Mutations at the interface of a nanobody designed against pantetheine-phosphate adenylyltransferase

The target was pantetheine-phosphate adenylyltransferase from an unclassified Mesosutterella: MKPVRAVYPGTFDPFTLGHRDILERAAGLFSHVTVAVAESTLKKTLFSAQERAALAEGEIKGISNADVRIFRGLLRDFVLQEGYGAIVRGIRGVSDFSYEVQMAGVNRMLVPEAETLFLMTQPSFEFVTSSSVREIGSLGGSLEGFVSESVARAVRAKFGRGESSVCCEQR

The starting binder was a nanobody (VHH) of 116 residues: EVQLVESGGGQVETGGSLRLSCQASGSNTDGISMAWFRQRPGKEREFVATISTLGGVPTYGSSVKGRFTISRDNAKSTVYLQMNSLKPEDTAVYYCYAVKGEDFSWGQGTQVTVSS

The predicted pose of the binder on its target:
Amino acid sequence: MKPVRAVYPGTFDPFTLGHRDILERAAGLFSHVTVAVAESTLKKTLFSAQERAALAEGEIKGISNADVRIFRGLLRDFVLQEGYGAIVRGIRGVSDFSYEVQMAGVNRMLVPEAETLFLMTQPSFEFVTSSSVREIGSLGGSLEGFVSESVARAVRAKFGRGESSVCCEQR
Amino acid sequence: EVQLVESGGGQVETGGSLRLSCQASGSNTDGISMAWFRQRPGKEREFVATISTLGGVPTYGSSVKGRFTISRDNAKSTVYLQMNSLKPEDTAVYYCYAVKGEDFSWGQGTQVTVSS
């Protein structure tokens, strides 16, 4: 069997239980999986790239064939430089599908050496997204079921500036 | 943008039942993930229930499991929360929450009051 190394790219702001689920599935299929944290993004992030990578690193303990890396610039360059044969993308539900298929088409054109594979999360993680984690965290809500306790503490620390955080009065 | 309208709240005695509904409207509501949250007096907003768009698999918060049942009518873009064996601790504003990709929306909330 020819070993294939996979890359699981994303912003991971922060890494969620849904991301962990996809990573575990990918680690069962490939010789190695790199969680590739995008250093640059056009949108504002809650955590720095270093923080996002550190949170992901903490969550992959116990998965012996996985690591975390930060990449800058184009994913295609990273994939080609490192020799990944597969790009893993997570599908949570129906709403992800059309976007992910379009991106897979783009990746096939730019990086024909690597195959894009879609892995579906467990149904219970369908609405678990980094944006939901950030929104719920900003409201002081419980993050149980969305992220690990370690990540939950990091999110609360980013928002834990006290009672002056009055998001609930507005909605 | 997706707009969410909750209904079905009200006052009920301990042990009673209520059924909440949340209808999503606006552009492109197909495949939208929907959930119920609640905010009890003086408490943080907390997860109550969700149901997957594929397969109809429910997930419940620990405090409501076994008493609440979530269901979905995809044709109407509506989720329902059947609340049975209600306790005073279930008194809260119940919020509908929707996610599509990176976008999210909250409903205005519906009050549920469980009297002892």
């Amino acid at each position: 069997m020819k070993p294939v190394r996979a890359v699981y790219p994303g912003t991971f702001d922060p890494f969620t239980l849904g991301h962990r689920d996809i990573l575990e599935r990918a680690a069962g299929l490939f010789s190695h999986v790199t969680v590739a944290v995008a250093e640059s993004t056009l949108k504002k992030t809650l955590f720095s790239a270093q923080e996002r990578a550190a949170l992901a690193e903490g969550e992959i303990k116990g998965i012996s064939n996985a690591d975390v890396r930060i990449f800058r610039g184009l994913l295609r360059d990273f994939v080609l430089q490192e020799g990944y044969g597969a790009i893993v993308r997570g599908i949570r539900g129906v709403s992800d599908f059309s976007y992910e298929v379009q991106m897979a088409g783009v990746n096939r054109m730019l990086v024909p050496e690597a195959e894009t594979l879609f892995l579906m999360t467990q149904p219970s993680f369908e609405f678990v997204t980094s944006s939901s984690v950030r929104e719920i965290g900003s409201l002081g809500g419980s993050l149980e079921g969305f992220v690990s306790e370690s990540v939950a503490r990091a999110v609360r620390a980013k928002f834990g500036r006290g009672e002056s955080s009055v998001c609930c009065e507005q909605r | 943008e997706v707009q969410l309208v909750e209904s079905g709240g009200g006052q009920v005695e301990t042990g009673g039942s209520l059924r909440l509904s949340c209808q999503a409207s606006g552009s492109n509501t197909d495949g939208i993930s929907m959930a119920w949250f609640r905010q009890r007096p003086g408490k943080e907003r907390e997860f109550v229930a969700t149901i997957s768009t594929l397969g109809g698999v429910p997930t419940y918060g620990s405090s409501v499991k076994g008493r609440f049942t979530i269901s979905r009518d995809n044709a109407k873009s509506t989720v329902y929360l059947q609340m049975n064996s209600l306790k005073p601790e279930d008194t809260a504003v119940y919020y509908c929450y929707a996610v599509k990709g990176e976008d999210f929306s909250w409903g205005q909330g519906t009050q549920v009051t469980v009297s002892s």

The site comprised a target loop and helix around Val94 and Ser95, a stretch from Met120 to Phe127 that included the acidic Glu126, and a helix bearing Ser131, Ser132 and Glu135 with the loop beyond it. In the starting model, the binder's CDR1 and CDR2 loops gathered around the middle stretch, CDR3 reached both helices, and framework residues covered target Phe127, Ile136, Leu139 and Phe146.

All structures and outcomes here came from computation, and no affinity was measured. Residues are numbered sequentially along each chain rather than by an antibody scheme. Each step mutated the working design, the best binder up to that point, and was compared with it.

Step 1 introduced T50D/Y97R, and predicted binding was much weaker. Binder Thr50 in CDR2 had rested against target Phe127, while binder Tyr97 in CDR3 had hydrogen-bonded to target Ser132. The variant could not be placed reliably. Burying new charges may have been costly, but neither mutation was tested alone, and both were dropped.

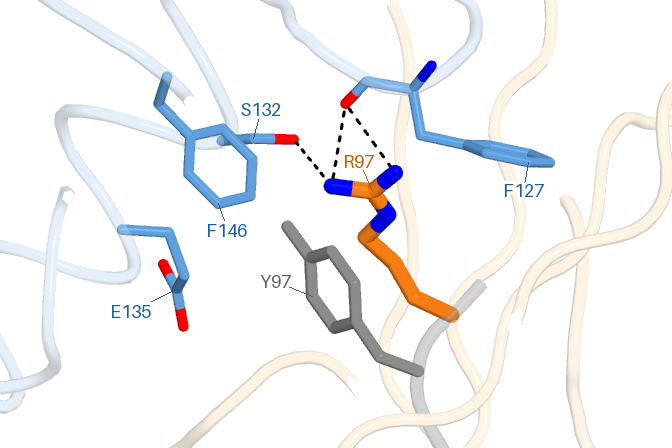
Y97R near target Phe127, Ser132, Glu135 and Phe146, with the old side chain in gray, the new one in orange and target residues in blue. Throughout, dashed lines are the polar contacts of just the one model drawn; the text follows the consensus of the predictions, so the two can differ.

In step 2, L54I/G101R gave stronger predicted binding. At CDR2 position 54, isoleucine kept leucine's contact with target Val94 but was less engaged with Met120. In CDR3, Gly101 had only skimmed the surface, whereas Arg101 reached target Tyr99. The long side chain plausibly filled unused space, although its share of the gain was not isolated. Both mutations entered the working design.

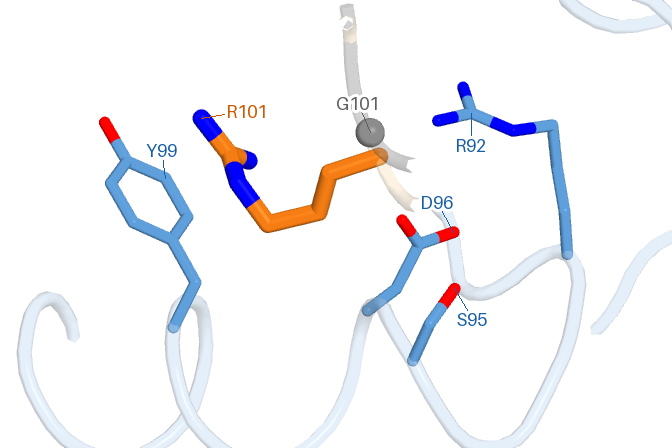
G101R with target Arg92, Ser95, Asp96 and Tyr99.

Step 3, A35V in CDR1, strengthened predicted binding and was carried forward. Both alanine and valine touched target Phe127, and the larger nonpolar side chain probably fitted the ring more closely. Elsewhere, binder Phe37 lost its contact with that ring, and binder Arg101 gained one with target Ser95.

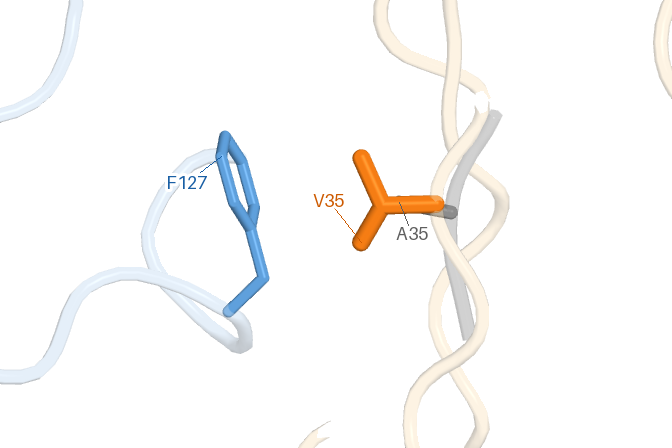
A35V beside target Phe127.

With T59K in step 4, predicted binding was essentially unchanged. Threonine at this CDR2 position had grazed target Ser124, and lysine lay against both Ser124 and Phe127. The added contact brought no evident benefit, so the working design kept threonine.

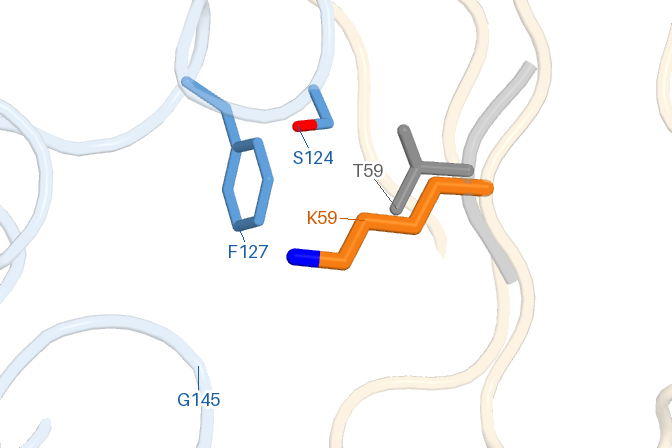
T59K with target Ser124, Phe127 and Gly145.

Step 5 combined I54K/V57T in CDR2 and made predicted binding much weaker. Binder Ile54 had been in light contact with target Gly93, Val94, Met120 and Glu126, of which lysine brushed only Val94. Threonine at position 57 still met target Pro123. Both mutations put polar groups beside largely nonpolar surface, a possible reason for the loss, and neither was kept.

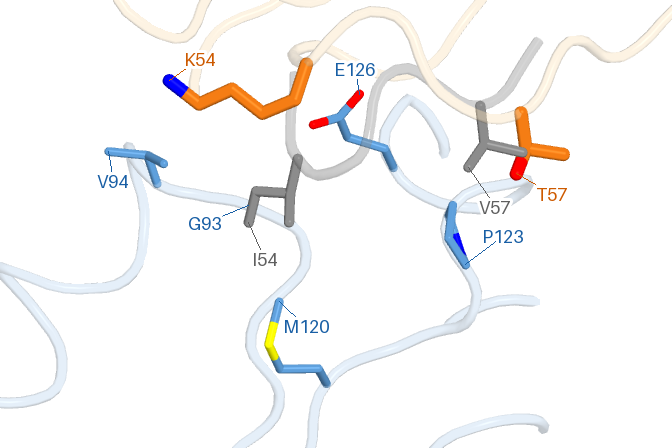
I54K/V57T with target Gly93, Val94, Met120, Pro123 and Glu126.

G31S, in step 6, left predicted binding about the same. The CDR1 glycine had lain at the edge of target Ser95, and serine touched target Val94. Binder Arg101 gained a backbone hydrogen bond to target Ser95 but lost its salt bridge to Asp96, and binder Lys100 and Arg101 no longer nestled against that serine. These shifts may have offset one another, and Gly31 stayed.

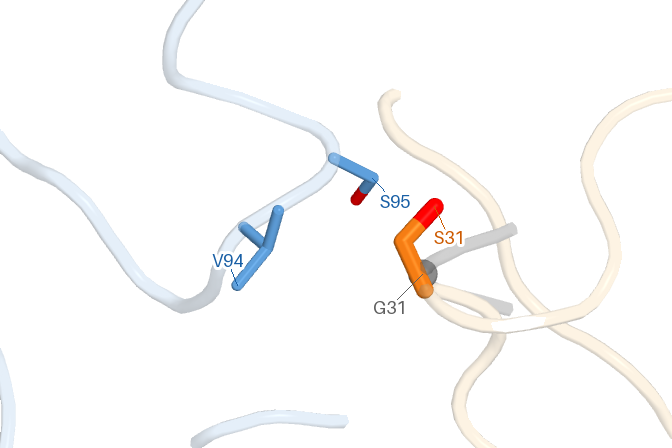
G31S near target Val94 and Ser95.

After S33G/R101Q in step 7, predicted binding was far weaker. Binder Ser33 in CDR1 had hydrogen-bonded to target Glu126 and touched Phe127, while glycine made no lasting contact. Binder Gln101 hydrogen-bonded to the backbone of target Ser95 but lacked arginine's salt bridge to Asp96 and contact with Tyr99. Either loss could have mattered, and the pair was discarded.

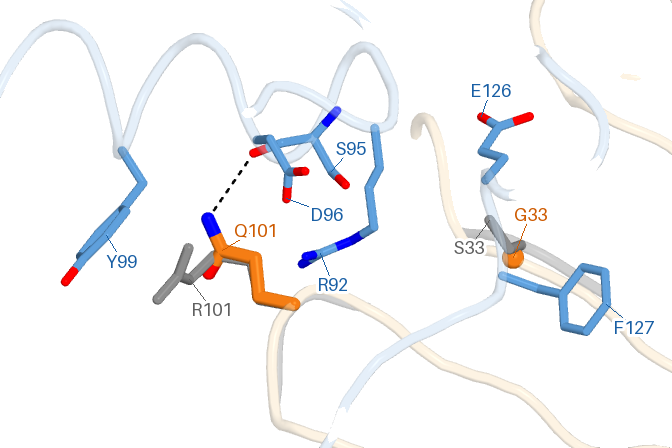
S33G/R101Q with target Arg92, Ser95, Asp96, Tyr99, Glu126 and Phe127.

Step 8 tested S33E alone, which weakened predicted binding sharply. The serine's hydrogen bond to target Glu126 gave way to a close approach between two carboxylates. Repulsion between like charges was the likely cause, and the working design retained serine.

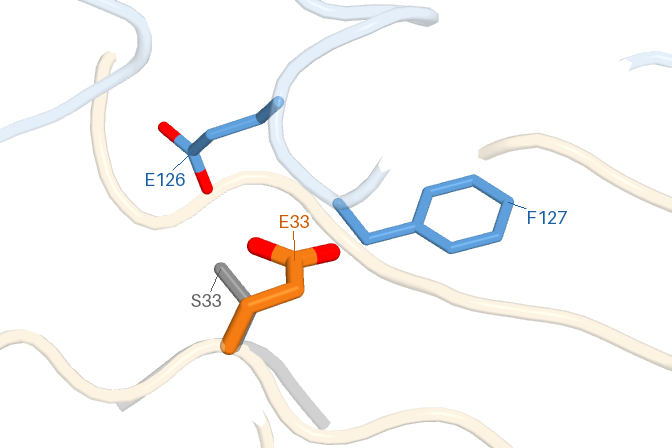
S33E beside target Glu126 and Phe127.

T50W/F104T followed in step 9, with much weaker predicted binding. Binder Thr50 had contacted target Phe127, and binder Phe104 in CDR3 had lain against target Glu135. No dependable arrangement of the new complex emerged, so crowding by tryptophan and loss of the phenyl ring remained only possible explanations. Both mutations were set aside.

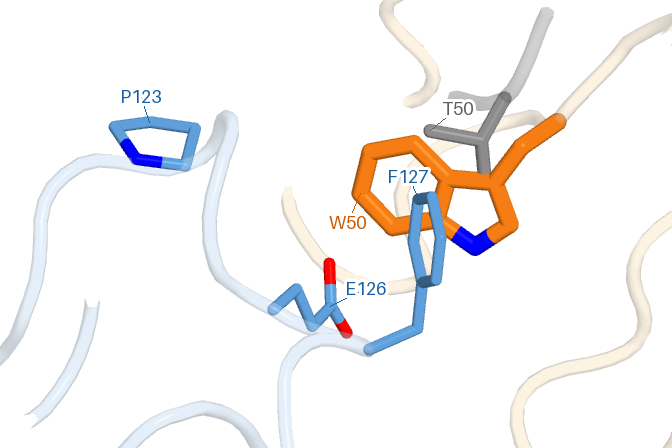
T50W with target Pro123, Glu126 and Phe127.

In step 10, S52D/R101P greatly weakened predicted binding and was not retained. Binder Ser52 in CDR2 had touched target Pro123, and binder Arg101 had engaged target Ser95, Asp96 and Tyr99. The variant's position on the target was uncertain. Proline cannot form a salt bridge and may have distorted CDR3, while aspartate may have been poorly suited to the nonpolar ring of target Pro123.

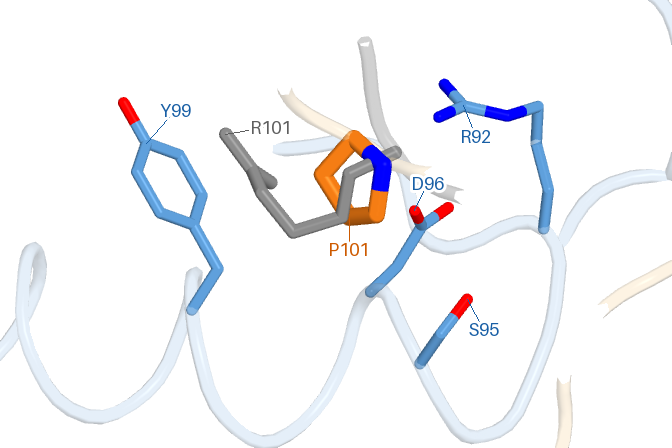
R101P with target Arg92, Ser95, Asp96 and Tyr99.

Step 11, G31H, made no appreciable difference to predicted binding. Like serine before it, histidine reached target Val94, where glycine had only brushed Ser95. Contact from this position therefore seemed to add little, and the working design was unchanged.

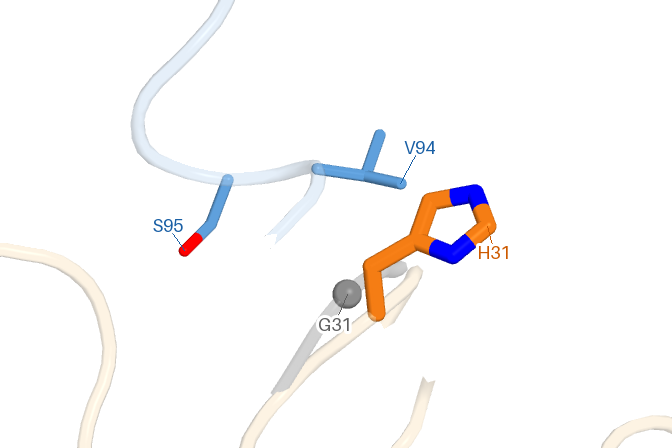
G31H near target Val94 and Ser95.

For G31V/S33H in step 12, predicted binding was much weaker. Binder His33 preserved a hydrogen bond to target Glu126, and the backbones of binder Val31 and Thr29 bonded to target Ser95. However, binder Glu44, Thr53 and Lys100 lost packing contacts, and binder Arg101 came near the like charge of target Arg89. The bulkier pair may have displaced the surrounding interface, and it was rejected.

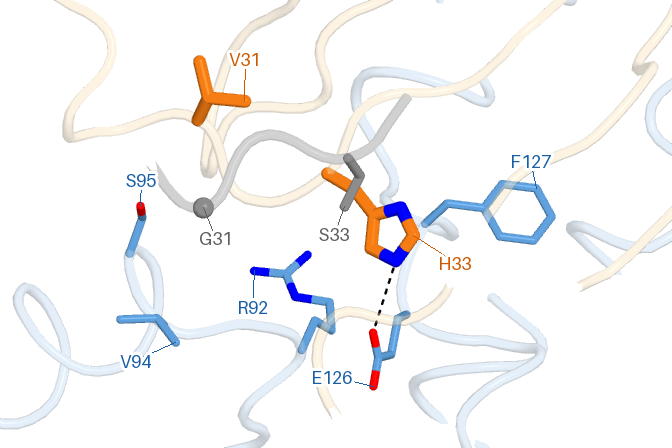
G31V/S33H with target Arg92, Val94, Ser95, Glu126 and Phe127.

Step 13 brought I51H/V57I into CDR2, and predicted binding became stronger. The direct contacts changed little: binder position 51 stayed at the margin of target Glu126, and position 57 stayed against target Pro123. Nearby, binder Ser33 settled against target Glu126, and binder Thr53 gained contact with target Val94 and a hydrogen bond to its backbone. The loop may have seated better, though neither mutation could be credited separately. Both joined the working design.

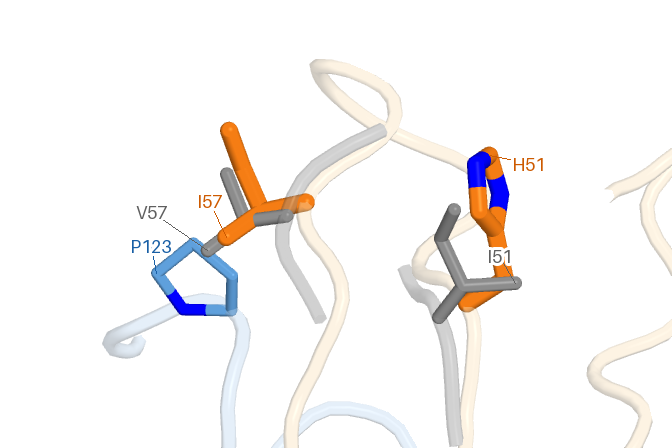
I51H/V57I with target Pro123.

T53Y, in step 14, led to far weaker predicted binding. Tyrosine kept the contact with target Val94 and the bond from the binder's backbone to target Glu126. It lost threonine's side-chain hydrogen bonds to Glu126 and to the Val94 backbone, and the salt bridge from binder Arg101 to target Asp96 also disappeared. A hydroxyl held close to the main chain apparently suited this spot, and Thr53 was retained.

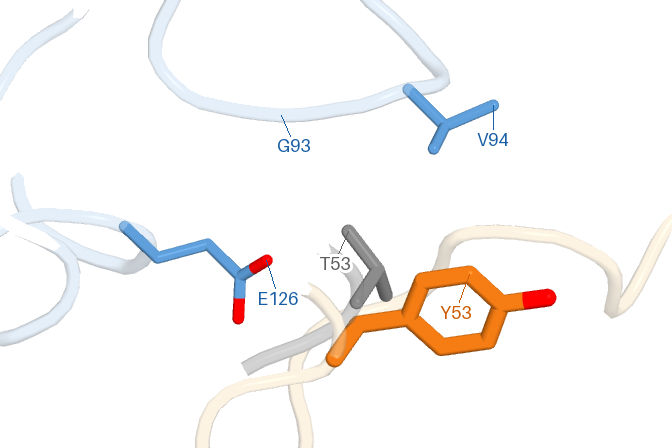
T53Y with target Gly93, Val94 and Glu126.

In step 15, S33N/T50H produced comparable predicted binding and was not adopted. Both new side chains lay against target Glu126 and Phe127, and binder Val99 also met Phe127. The hydrogen bonds from binder Ser33 to target Glu126 and from binder Thr53 to target Val94 were lost. New packing may have compensated, suggesting that neither Ser33 nor Thr50 was strictly required.

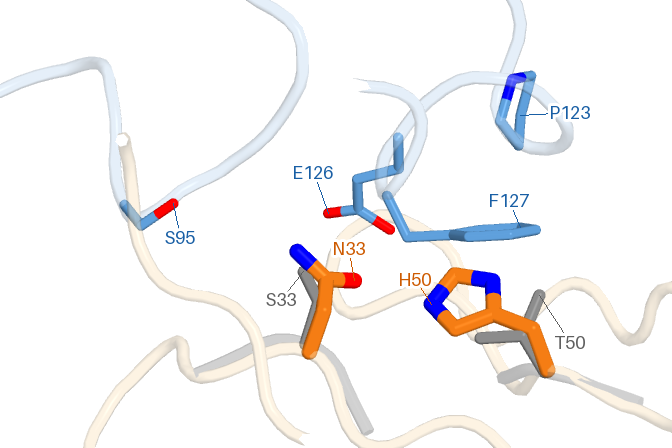
S33N/T50H with target Ser95, Pro123, Glu126 and Phe127.

Step 16 paired I54M/I57S, and predicted binding weakened substantially. Methionine exchanged isoleucine's contact with target Val94 for contacts with Arg92 and Glu126, while serine no longer held target Pro123. Binder Thr53 also lost its hold on target Val94, although binder Ser52 gained a hydrogen bond to target Glu126. Reduced nonpolar packing was a plausible cause, and both isoleucines stayed.

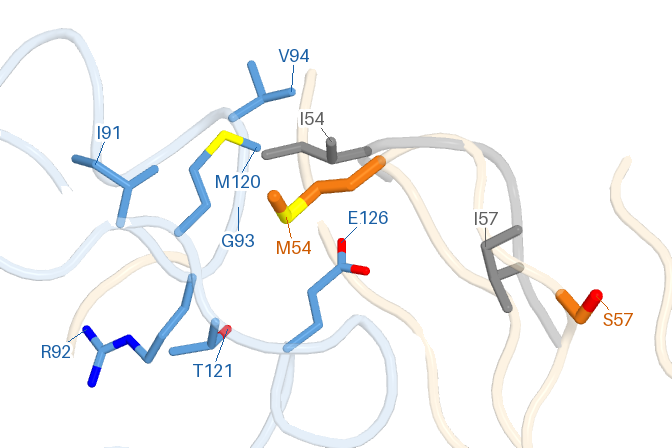
I54M/I57S with target Arg92, Gly93, Val94, Met120 and Glu126.

With I54P/F104L in step 17, predicted binding was far weaker. Binder Ile54 had covered target Gly93, Val94 and Met120, and binder Phe104 had met target Ser131 and Glu135. The modelled complex was too uncertain to yield new contacts. Proline may have strained CDR2, or leucine may have replaced the aromatic ring poorly. Neither was carried forward.

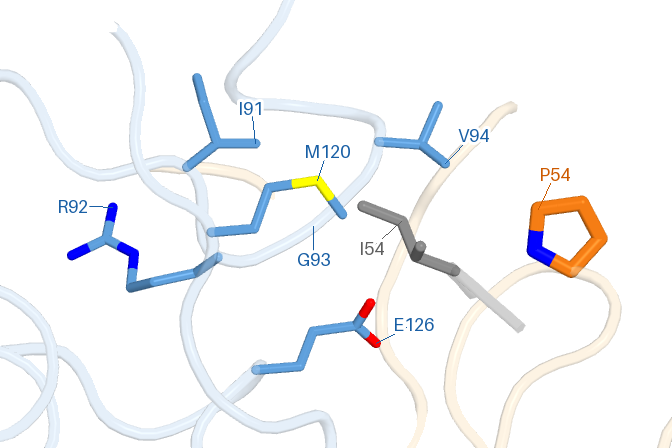
I54P, overlaid on the working design's pose, with target Ile91, Arg92, Gly93, Val94, Met120 and Glu126.

Step 18 introduced Y97G/V99P in CDR3 and gave much weaker predicted binding. Glycine removed the tyrosine's contact and hydrogen bond with target Ser132. Proline pressed against target Phe127, which valine had only grazed, but binder Thr53 disengaged from target Val94 and binder Arg101 approached target Arg89. A gap left by the ring or an altered loop shape could have been responsible, and the pair was dropped.

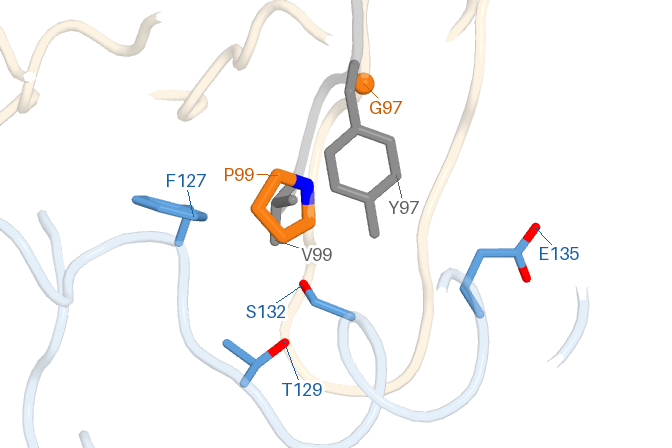
Y97G/V99P with target Phe127, Thr129, Ser132 and Glu135.

The best design overall came from step 13 and carried A35V/I51H/L54I/V57I/G101R. Its interface was modelled with confidence, and its predicted binding was much stronger than that of the starting nanobody. Its sequence was: EVQLVESGGGQVETGGSLRLSCQASGSNTDGISMVWFRQRPGKEREFVATHSTIGGIPTYGSSVKGRFTISRDNAKSTVYLQMNSLKPEDTAVYYCYAVKREDFSWGQGTQVTVSS

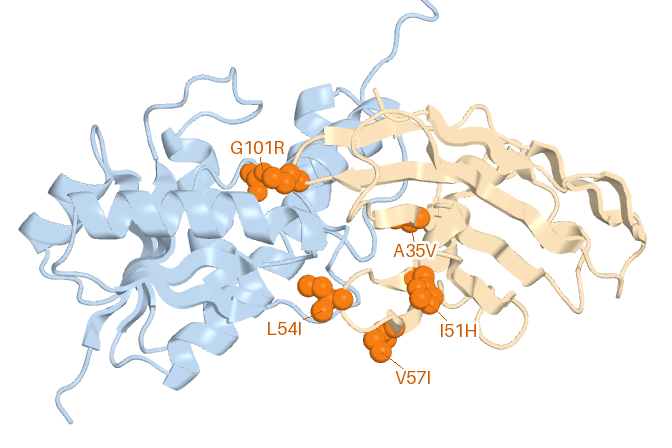
The final complex, with the target in pale blue, the binder in pale orange and the side chains that differ from the start as orange spheres.

Taken together, the predictions favored moderately sized nonpolar side chains on the target's hydrophobic patches: valine at binder position 35 against target Phe127, isoleucine at 54 against target Val94 and Met120, and isoleucine at 57 against target Pro123. They also favored small hydroxyl-bearing residues at 33 and 53 facing target Glu126, and arginine at 101 reaching target Asp96 and Tyr99. Of the retained mutations, only A35V was shown to help on its own. Along the target helix from Ser131 to Leu139, the favored design kept its aromatic Tyr97, Phe104 and Trp106, while binder Glu102 linked target Ser131 and Arg92. The two mutated aromatics, Tyr97 and Phe104, were changed only alongside other positions, and the framework contacts and Glu102 were never varied.

The predictions most directly disfavored a negative charge at binder position 33 and a bulky ring at 53. Paired mutations also argued, less specifically, against lysine at 54, small polar residues at 57, proline in the contacting loops, and removal of the aromatic rings at 97 and 104. Extra contacts from positions 31 and 59 offered no predicted advantage.